# Reading a Small Helical Regulator, One Antibody Swap at a Time

How does a binder hold a surface that is greasy in one patch and acidic in the next? That is the chemical problem here. The target is an XRE-family transcriptional regulator with a cupin sensor domain, from Clostridium; the sequence shown may be only one domain of it. The site offers oily side chains (Leu2, Ile44, Ile47, Met48, Ile58, Val62), an aromatic one (Tyr63) and acids (Asp59, Glu65, Glu66).

Target: MLGDNLRKIRTEKNIGIRELARISGVSHIIIMNIESGKSRNPTITSIMKLAKSLDITIDKLVYGEE

The binder is an antibody Fv. H: and L: mark its heavy and light chains, each numbered sequentially; residues without a prefix belong to the target.

Starting design: VH: QVQLVQSGAEVKKPGSSVKVSCKASGGSISDSFISWVRQAPGQGLEWMGWIISEYGLINYAQKFQGRVIITADESSNTAYMELNSLKSEDTAVYYCAKRARPSSSSSSSQNRRGSDIWGQGTMVTVSS VL: DIVLTQTPLSLPVSLGDQASISCRSSQSFGNSNGHGHLHWYLQKPGQSPKLLIYKASNRASGVPDRFSGSGSGTDFTLKISRVEAEDLGVYFCSQRHLPASITFGAGTKLELK

A model of the two together, with the target as the first chain:
Amino acid sequence: MLGDNLRKIRTEKNIGIRELARISGVSHIIIMNIESGKSRNPTITSIMKLAKSLDITIDKLVYGEE
Amino acid sequence: QVQLVQSGAEVKKPGSSVKVSCKASGGSISDSFISWVRQAPGQGLEWMGWIISEYGLINYAQKFQGRVIITADESSNTAYMELNSLKSEDTAVYYCAKRARPSSSSSSSQNRRGSDIWGQGTMVTVSS
Amino acid sequence: DIVLTQTPLSLPVSLGDQASISCRSSQSFGNSNGHGHLHWYLQKPGQSPKLLIYKASNRASGVPDRFSGSGSGTDFTLKISRVEAEDLGVYFCSQRHLPASITFGAGTKLELK
């Protein structure tokens, strides 16, 4: 699940939701909605910003590829 | 295991559109992204775009932005690529491809090592 | 964006020869976790491409050990230790790079002399 992967990767890097919002430019509400599963259709722009800020591929973020 | 079966060859006139289907069997189209790649006769491979159907995420190659529409129908386990305003240089074999993902088991730890499934290709000929 | 340059474009061989194919990327992979890893595909006549090597050096499932990949940064090499008839076809390198675009090299045709 995208939301579970985002939470796992963010917490492994010791980054809070508001800190991730600041460095990615994606609002903390959008990040919370993605992590909780409330956001079923995140934008490609948001996903790319989050992946870039976490220094990971979109594959790892969406599918948990290791 | 997982197979991708594409729709049949098409002959189209300039200015028309084509919609190629890509049906998955033995696996879900939503468990990985689906890429579309074309190959003109005697030429190399050219990426057109991909879709992550579970989240409605789509990314198009800049060359095709505005002319290509990539969609998926999870109920029929089928992805689609539509190319509009066809020109003779759009004559090519069109492929869909996805990452192979094993169903489950200890051998599933190998799926991150990369194994792709490609459709058989769909020849689209654009001629007057 | 990233350009992948393959050399040679045509590689005539005899069966049993060693073959070596180069792929050079216009940019390094960019960041510390290796995004944009290089892959190798073989397309036999009349067939779809098939993955041979992923992440520069890892053989895909079912690929014989006579195929090996190496390289890092901008320079990558595919080697075939003893060419067999089933190895003939066109070899492509490929790289995914941010923002998740995919690039292919122009291809190397491995063919009999």

In the starting model, H:Leu57 and H:Trp50 cover Ile44, H:Tyr55 sits against Leu2 and Val62, and H:Phe33 lies on Asp59 and Tyr63. H:Arg99 and L:Arg96 form salt bridges with Asp59. All structures and outcomes here are computed, with a model's interface score standing in for any laboratory measurement. Each variant is compared with the parent, the best design so far.

## 1. H:Arg112Ser

Problem: H:Arg112 sits in CDR-H3 and has no lasting contact with the target. Does its positive charge matter?

Solution: The swap to a small, neutral serine is predicted to be tolerated, ranking level with the parent, which stays. H:Ser112 makes no steady contact either. A residue that doesn't touch the target probably has little to lose.

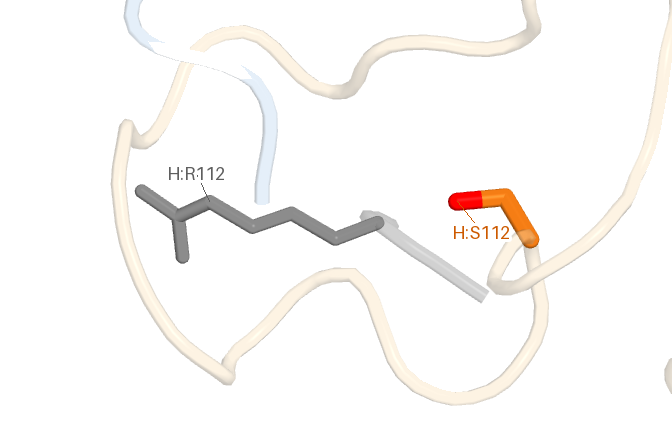
Close-up of H:Arg112Ser, old side chain gray and new one orange (target residues, where drawn, are blue); no target residue is close enough to appear. Dashes in these pictures mark polar contacts in a single prediction; the text goes by what most predictions agree on, which may be fewer bonds.

## 2. H:Arg112Ser + H:Ser115Arg

Problem: What if the charge moves along the loop? This variant repeats the first swap and adds an arginine at H:115, where the parent's serine also lacks a steady contact.

Solution: In silico, the pair performs about as well as the parent, which is kept. Neither new side chain finds a steady partner, so the relocated charge seems to stay out of reach of the target's acids.

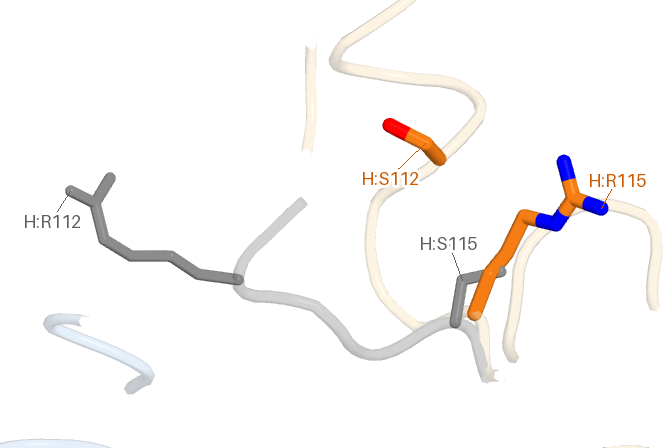
Close-up of H:Arg112Ser + H:Ser115Arg; no target residue is close enough to appear.

## 3. H:Phe33Asn + H:Tyr55Thr

Problem: Can two aromatic residues give way to smaller polar ones? H:Phe33 (CDR-H1) packs against Asp59 and Tyr63 and makes a backbone hydrogen bond to Tyr63. H:Tyr55 (CDR-H2) packs against Leu2 and Val62, and its side chain hydrogen-bonds to the backbone of Leu2.

Solution: The double variant is predicted to be severely damaging, and the parent stays. The model isn't sure how this variant sits, so its new contacts can't be read. Losing two large aromatic surfaces is a plausible cause, but the pair doesn't show which loss matters more.

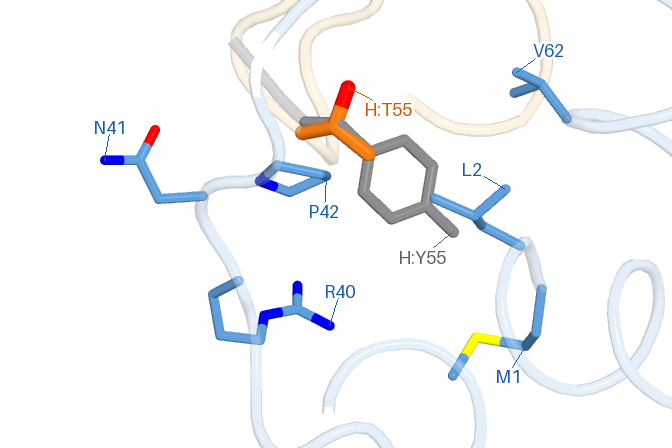
Close-up of H:Tyr55Thr, with Met1, Leu2, Arg40, Asn41, Pro42 and Val62 of the target.

## 4. H:Asp31Asn

Problem: H:Asp31, in CDR-H1, only grazes Tyr63. Does removing its negative charge help near an acidic surface?

Solution: Asparagine keeps the size and drops the charge, and the variant ranks about the same; the parent is unchanged. H:Asn31 still just grazes Tyr63. Elsewhere, L:Lys55 now packs against Glu66 and L:Arg96 against Asp59, with no visible gain in rank. The position is perhaps too peripheral for its charge to count.

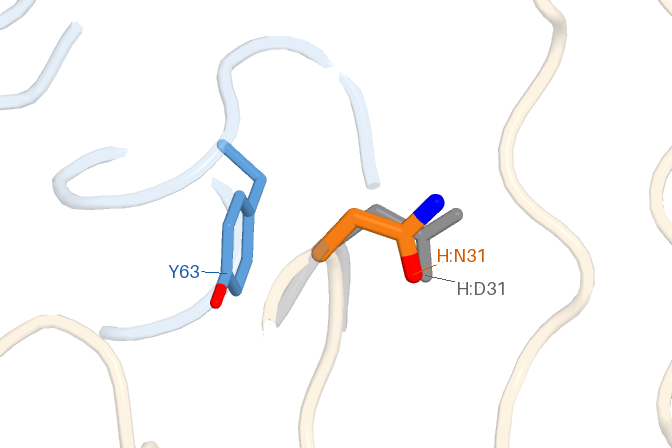
Close-up of H:Asp31Asn, with Tyr63 of the target.

## 5. H:Ser30Phe + L:Ser32His

Problem: Could bigger rings reach the target from the rim? H:Ser30 (CDR-H1) makes slight contact with Tyr63, and L:Ser32 (CDR-L1) with Asp55.

Solution: This variant underperforms the parent in silico and is dropped. Neither ring settles on the target, even though H:Arg99 gains a hydrogen bond to the backbone of Glu66 and L:Lys55 packs against Glu66. The added bulk may simply fit poorly, but the two swaps can't be told apart.

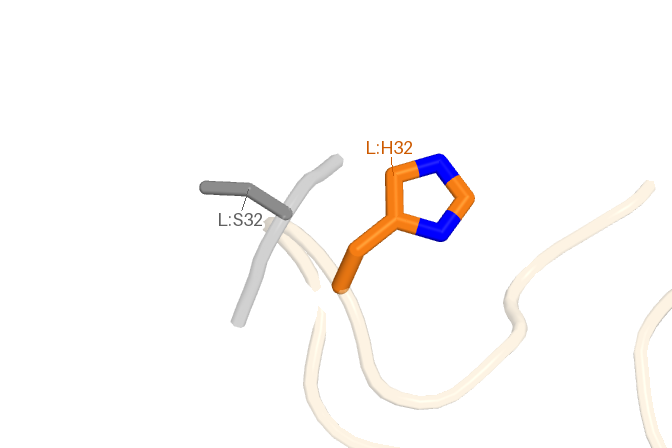
Close-up of L:Ser32His; no target residue is close enough to appear.

## 6. L:Gly36Ile

Problem: L:Gly36, in CDR-L1, has no steady contact with the target. What happens when this bare position gains a greasy, branched side chain?

Solution: The swap is predicted to stabilize the complex, and the variant becomes the new parent. Yet L:Ile36 makes no steady contact either, so the interface doesn't explain the gain. An effect on the loop itself is possible but unproven.

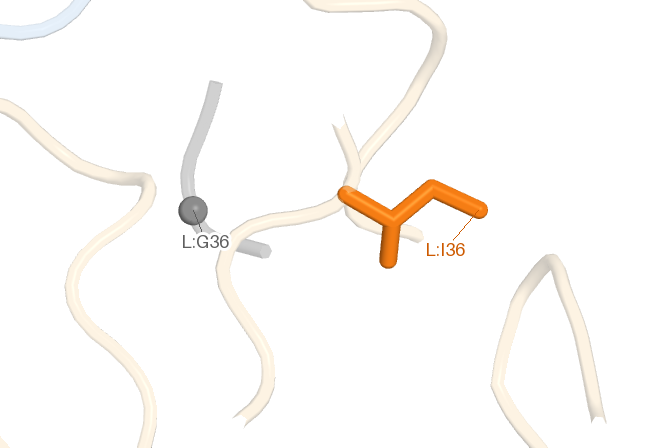
Close-up of L:Gly36Ile; no target residue is close enough to appear.

## 7. H:Ser32Gly + L:Pro99Gly

Problem: Can two loops do with less side chain? In the parent, H:Ser32 (CDR-H1) grazes Tyr63, while L:Pro99 (CDR-L3) packs against Ala51 and Ile58.

Solution: Together the glycines are expected to enhance affinity by a wide margin, and they join L:Ile36 in the new parent. H:Gly32 now makes a backbone hydrogen bond to Tyr63, while L:Gly99 only brushes Ile58 and Asp59. H:Asn59 gains packing on Ile44, H:Pro102 on Glu65, and L:Asn31 a hydrogen bond to Glu66. In exchange, H:Arg99 and H:Arg101 lose salt bridges with Glu65, and H:Ile52 its packing on Tyr63. Less bulk may let the loops settle closer, though credit can't be divided between the glycines.

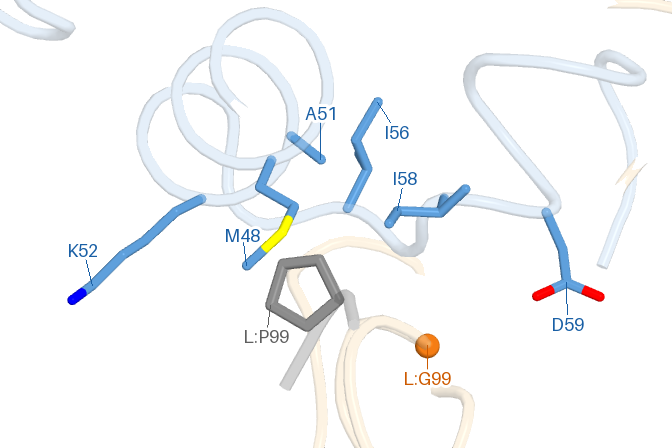
Close-up of L:Pro99Gly, with Met48, Ala51, Lys52, Ile56, Ile58 and Asp59 of the target.

## 8. H:Asn59Val + L:Ser32Asn

Problem: Would a greasier residue suit Ile44, and a larger polar one suit Asp55? H:Asn59 (CDR-H2) packs on Ile44. L:Ser32 hydrogen-bonds to Lys13 and Asp55.

Solution: The variant ranks far worse, so the parent holds. H:Val59 still packs on Ile44, but L:Asn32 gives up the bonds to Lys13 and Asp55 and only skims Thr57 and Glu66. L:Asn31 and L:Asn33 also lose hydrogen bonds to Glu66. This lost polar network may be the main cost, although the valine isn't cleared.

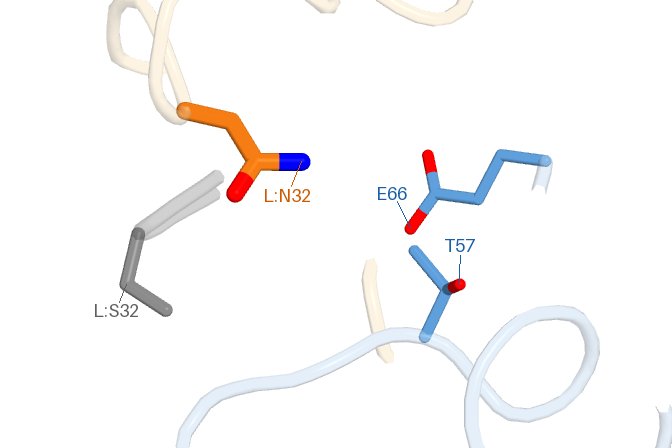
Close-up of L:Ser32Asn, with Thr57 and Glu66 of the target.

## 9. H:Ile58Val

Problem: H:Ile58, in CDR-H2, lightly touches Ile44. Is its full length needed?

Solution: Valine is predicted to be tolerated, with a rank close to the parent's, and the parent carries on. The light touch on Ile44 remains, as one might expect when one greasy, branched side chain replaces another.

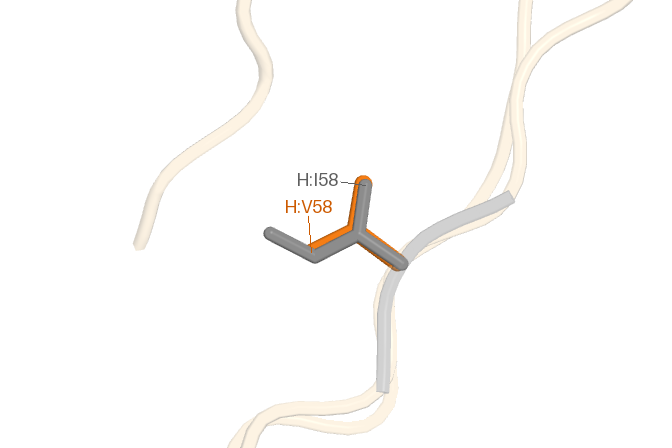
Close-up of H:Ile58Val; no target residue is close enough to appear.

## 10. L:Leu98Ile

Problem: L:Leu98, in CDR-L3, pairs with Ile58 backbone to backbone. Does a different greasy side chain preserve that link?

Solution: Isoleucine is predicted to destabilize the complex, so the parent stays. The backbone bond disappears, along with H:Leu57's packing on Ile44, H:Arg99's salt bridge with Asp59 and L:Asn31's bond to Glu66. The new side chain's shape may disturb the loop.

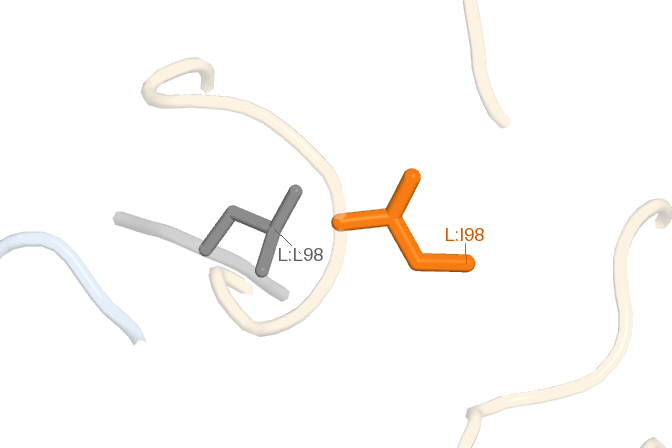
Close-up of L:Leu98Ile; no target residue is close enough to appear.

## 11. H:Ile52Asn + H:Tyr55Pro

Problem: Can CDR-H2 trade grease for polarity and a ring for a compact proline? H:Ile52 packs on Val62, and H:Tyr55 on Leu2 and Val62.

Solution: The pair is expected to reduce affinity, and the parent remains. H:Asn52 gains a hydrogen bond to Tyr63, but H:Pro55 reaches only Val62. One new polar contact probably doesn't repay the lost greasy packing; which swap costs more is unknown.

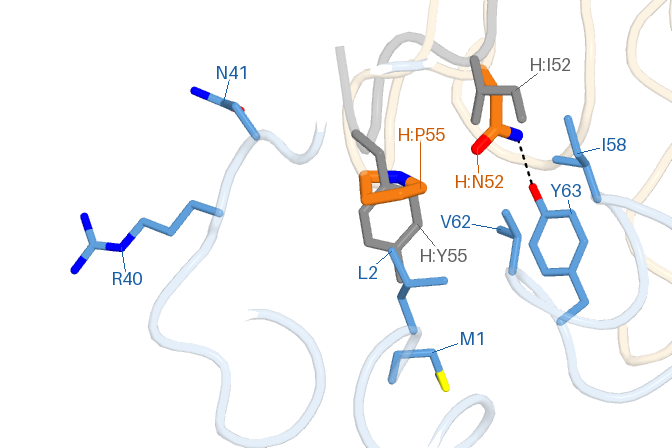
Close-up of H:Tyr55Pro + H:Ile52Asn, with Met1, Leu2, Arg40, Asn41, Ile58, Val62 and Tyr63 of the target.

## 12. H:Gly32Leu + H:Pro102Ala

Problem: Could CDR-H1 take a bulky residue while CDR-H3 gives one up? H:Gly32 makes its backbone hydrogen bond to Tyr63, and H:Pro102 packs on Tyr63 and Glu65.

Solution: This variant is predicted to be heavily damaging, and the parent is retained. H:Leu32 loses the backbone bond and merely grazes Tyr63, while H:Ala102 has no steady contact. H:Ile52 regains packing on Tyr63, evidently not enough to compensate. Bulk at H:32 may block the close approach, but the pair leaves that open.

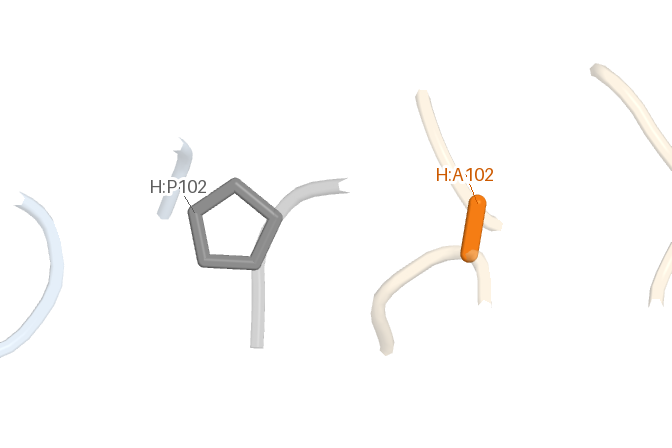
Close-up of H:Pro102Ala; no target residue is close enough to appear.

## 13. H:Phe33Asp

Problem: H:Phe33 packs on Asp59 and Tyr63. Can a small acid stand in, so close to another acid?

Solution: It ranks about level with the parent, which stays. H:Asp33 hydrogen-bonds to Tyr63, which may offset the lost aromatic packing. Several contacts elsewhere vanish, including H:Trp50's packing on Ile58 and L:Asn31's bond to Glu66.

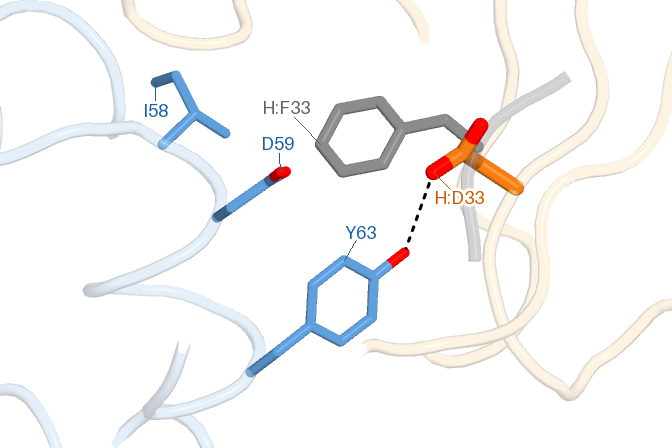
Close-up of H:Phe33Asp, with Ile58, Asp59 and Tyr63 of the target.

## 14. H:Leu57Ala

Problem: H:Leu57, in CDR-H2, packs on Ile44 and Ile47. How much of that side chain is needed?

Solution: Cut back to alanine, the variant ranks far worse, and the parent stands. H:Ala57 barely reaches the two isoleucines, and L:Asn31 loses its bond to Glu66. As a lone swap it points to the lost greasy surface as the likely cause.

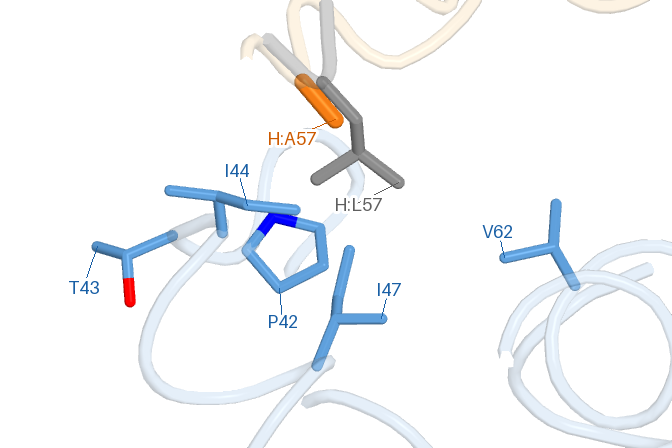
Close-up of H:Leu57Ala, with Pro42, Thr43, Ile44, Ile47 and Val62 of the target.

## 15. H:Tyr55Asn + L:Gly99Asp

Problem: Do polar side chains work at both edges? H:Tyr55 packs on Leu2 and Val62; L:Gly99 brushes Ile58 and Asp59.

Solution: The double variant underperforms badly in silico, leaving the parent in place. H:Asn55 only skims Asn41, Val62 and Tyr63, and L:Asp99 just touches Met48. L:Leu98's backbone bond to Ile58 and L:Ala100's packing on Met48 are also lost. Small polar groups probably match this greasy surface poorly, but the blame can't be split.

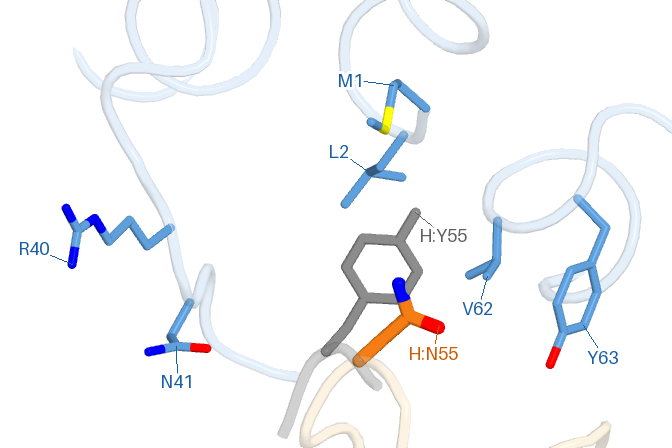
Close-up of H:Tyr55Asn, with Met1, Leu2, Arg40, Asn41, Val62 and Tyr63 of the target.

## 16. L:Leu98Thr

Problem: L:Leu98 is back under test, with its backbone bond to Ile58. Does a smaller, partly polar side chain suit it?

Solution: Threonine is predicted to be advantageous, and the variant becomes the parent. The backbone bond survives, unlike with isoleucine. L:Asn31 loses its bond to Glu66 and L:Ser32 its contacts with Asp55, so the contacts don't account for the improvement.

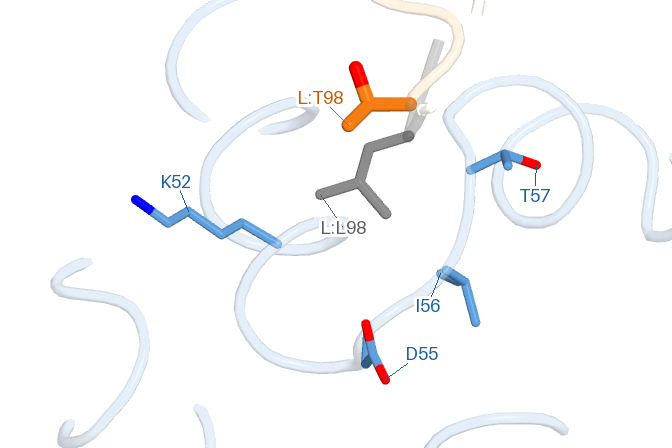
Close-up of L:Leu98Thr, with Lys52, Asp55, Ile56 and Thr57 of the target.

## 17. H:Tyr55Arg

Problem: Can a long, charged side chain replace H:Tyr55, which packs on Leu2 and Val62 and hydrogen-bonds to the backbone of Leu2?

Solution: Arginine ranks worse, and the parent is kept. H:Arg55 hydrogen-bonds to the backbone of Arg40 instead, and H:Ile52 shifts its packing from Val62 to Tyr63. A charged group is probably a weaker match than an aromatic ring for Leu2 and Val62.

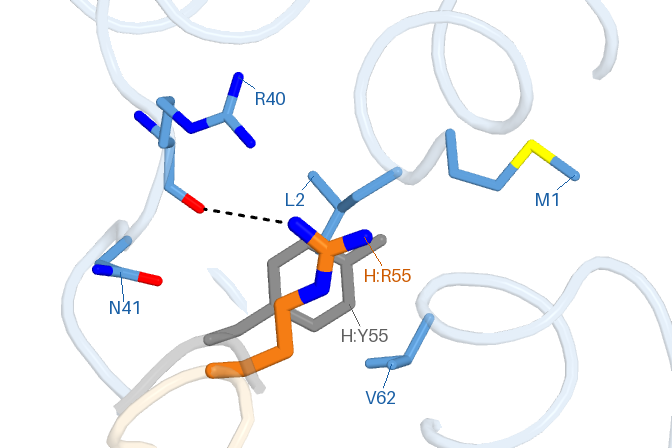
Close-up of H:Tyr55Arg, with Met1, Leu2, Arg40, Asn41 and Val62 of the target.

## The best design

The overall best carries H:Ser32Gly, L:Gly36Ile, L:Leu98Thr and L:Pro99Gly, and is predicted to be far better than the starting design.

Final design: VH: QVQLVQSGAEVKKPGSSVKVSCKASGGSISDGFISWVRQAPGQGLEWMGWIISEYGLINYAQKFQGRVIITADESSNTAYMELNSLKSEDTAVYYCAKRARPSSSSSSSQNRRGSDIWGQGTMVTVSS VL: DIVLTQTPLSLPVSLGDQASISCRSSQSFGNSNGHIHLHWYLQKPGQSPKLLIYKASNRASGVPDRFSGSGSGTDFTLKISRVEAEDLGVYFCSQRHTGASITFGAGTKLELK

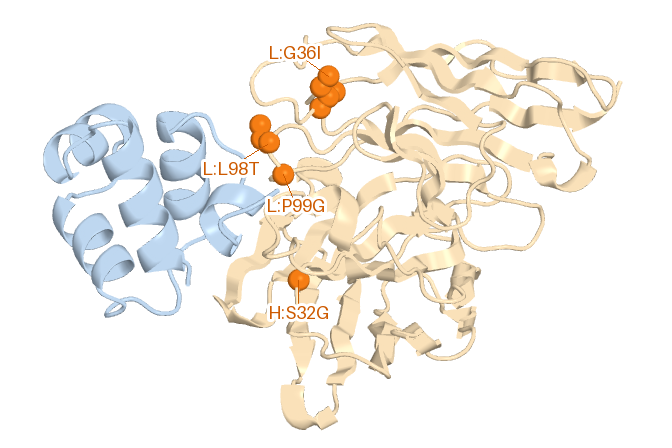
The whole final complex, target pale blue and binder pale orange, with the side chains that differ from the start as orange spheres.

## What this target wants from a binder

The predictions favor a greasy CDR-H2. Leucine at H:57 has the clearest support, since trimming it alone costs a great deal. Tyrosine at H:55 comes next: all four replacements rank worse, though only arginine was tried alone. H:Trp50 and H:Ile52 extend this surface over Ile44, Ile58 and Val62, but the first was never tested and the second only in company.

Around Asp59, the models rely on positive charge from H:Arg99 and L:Arg96, also untested. H:33 is more forgiving: it needs something that can engage Tyr63, and phenylalanine or aspartate will do.

In the tight spots, small residues look best. Glycine at H:32 and L:99 arrived together in a strong variant, and the bulkier or charged replacements came in poor ones, always with a second swap. At L:98, threonine is favored over leucine, and isoleucine is best avoided. Isoleucine at L:36 helps for reasons the contacts don't show.

H:31, H:58, H:112 and H:115 tolerate the changes tried, so they offer room for other needs. What to avoid is shrinking H:57, replacing the ring at H:55, or judging a swap by its count of new polar contacts: several variants gained one and still ranked worse.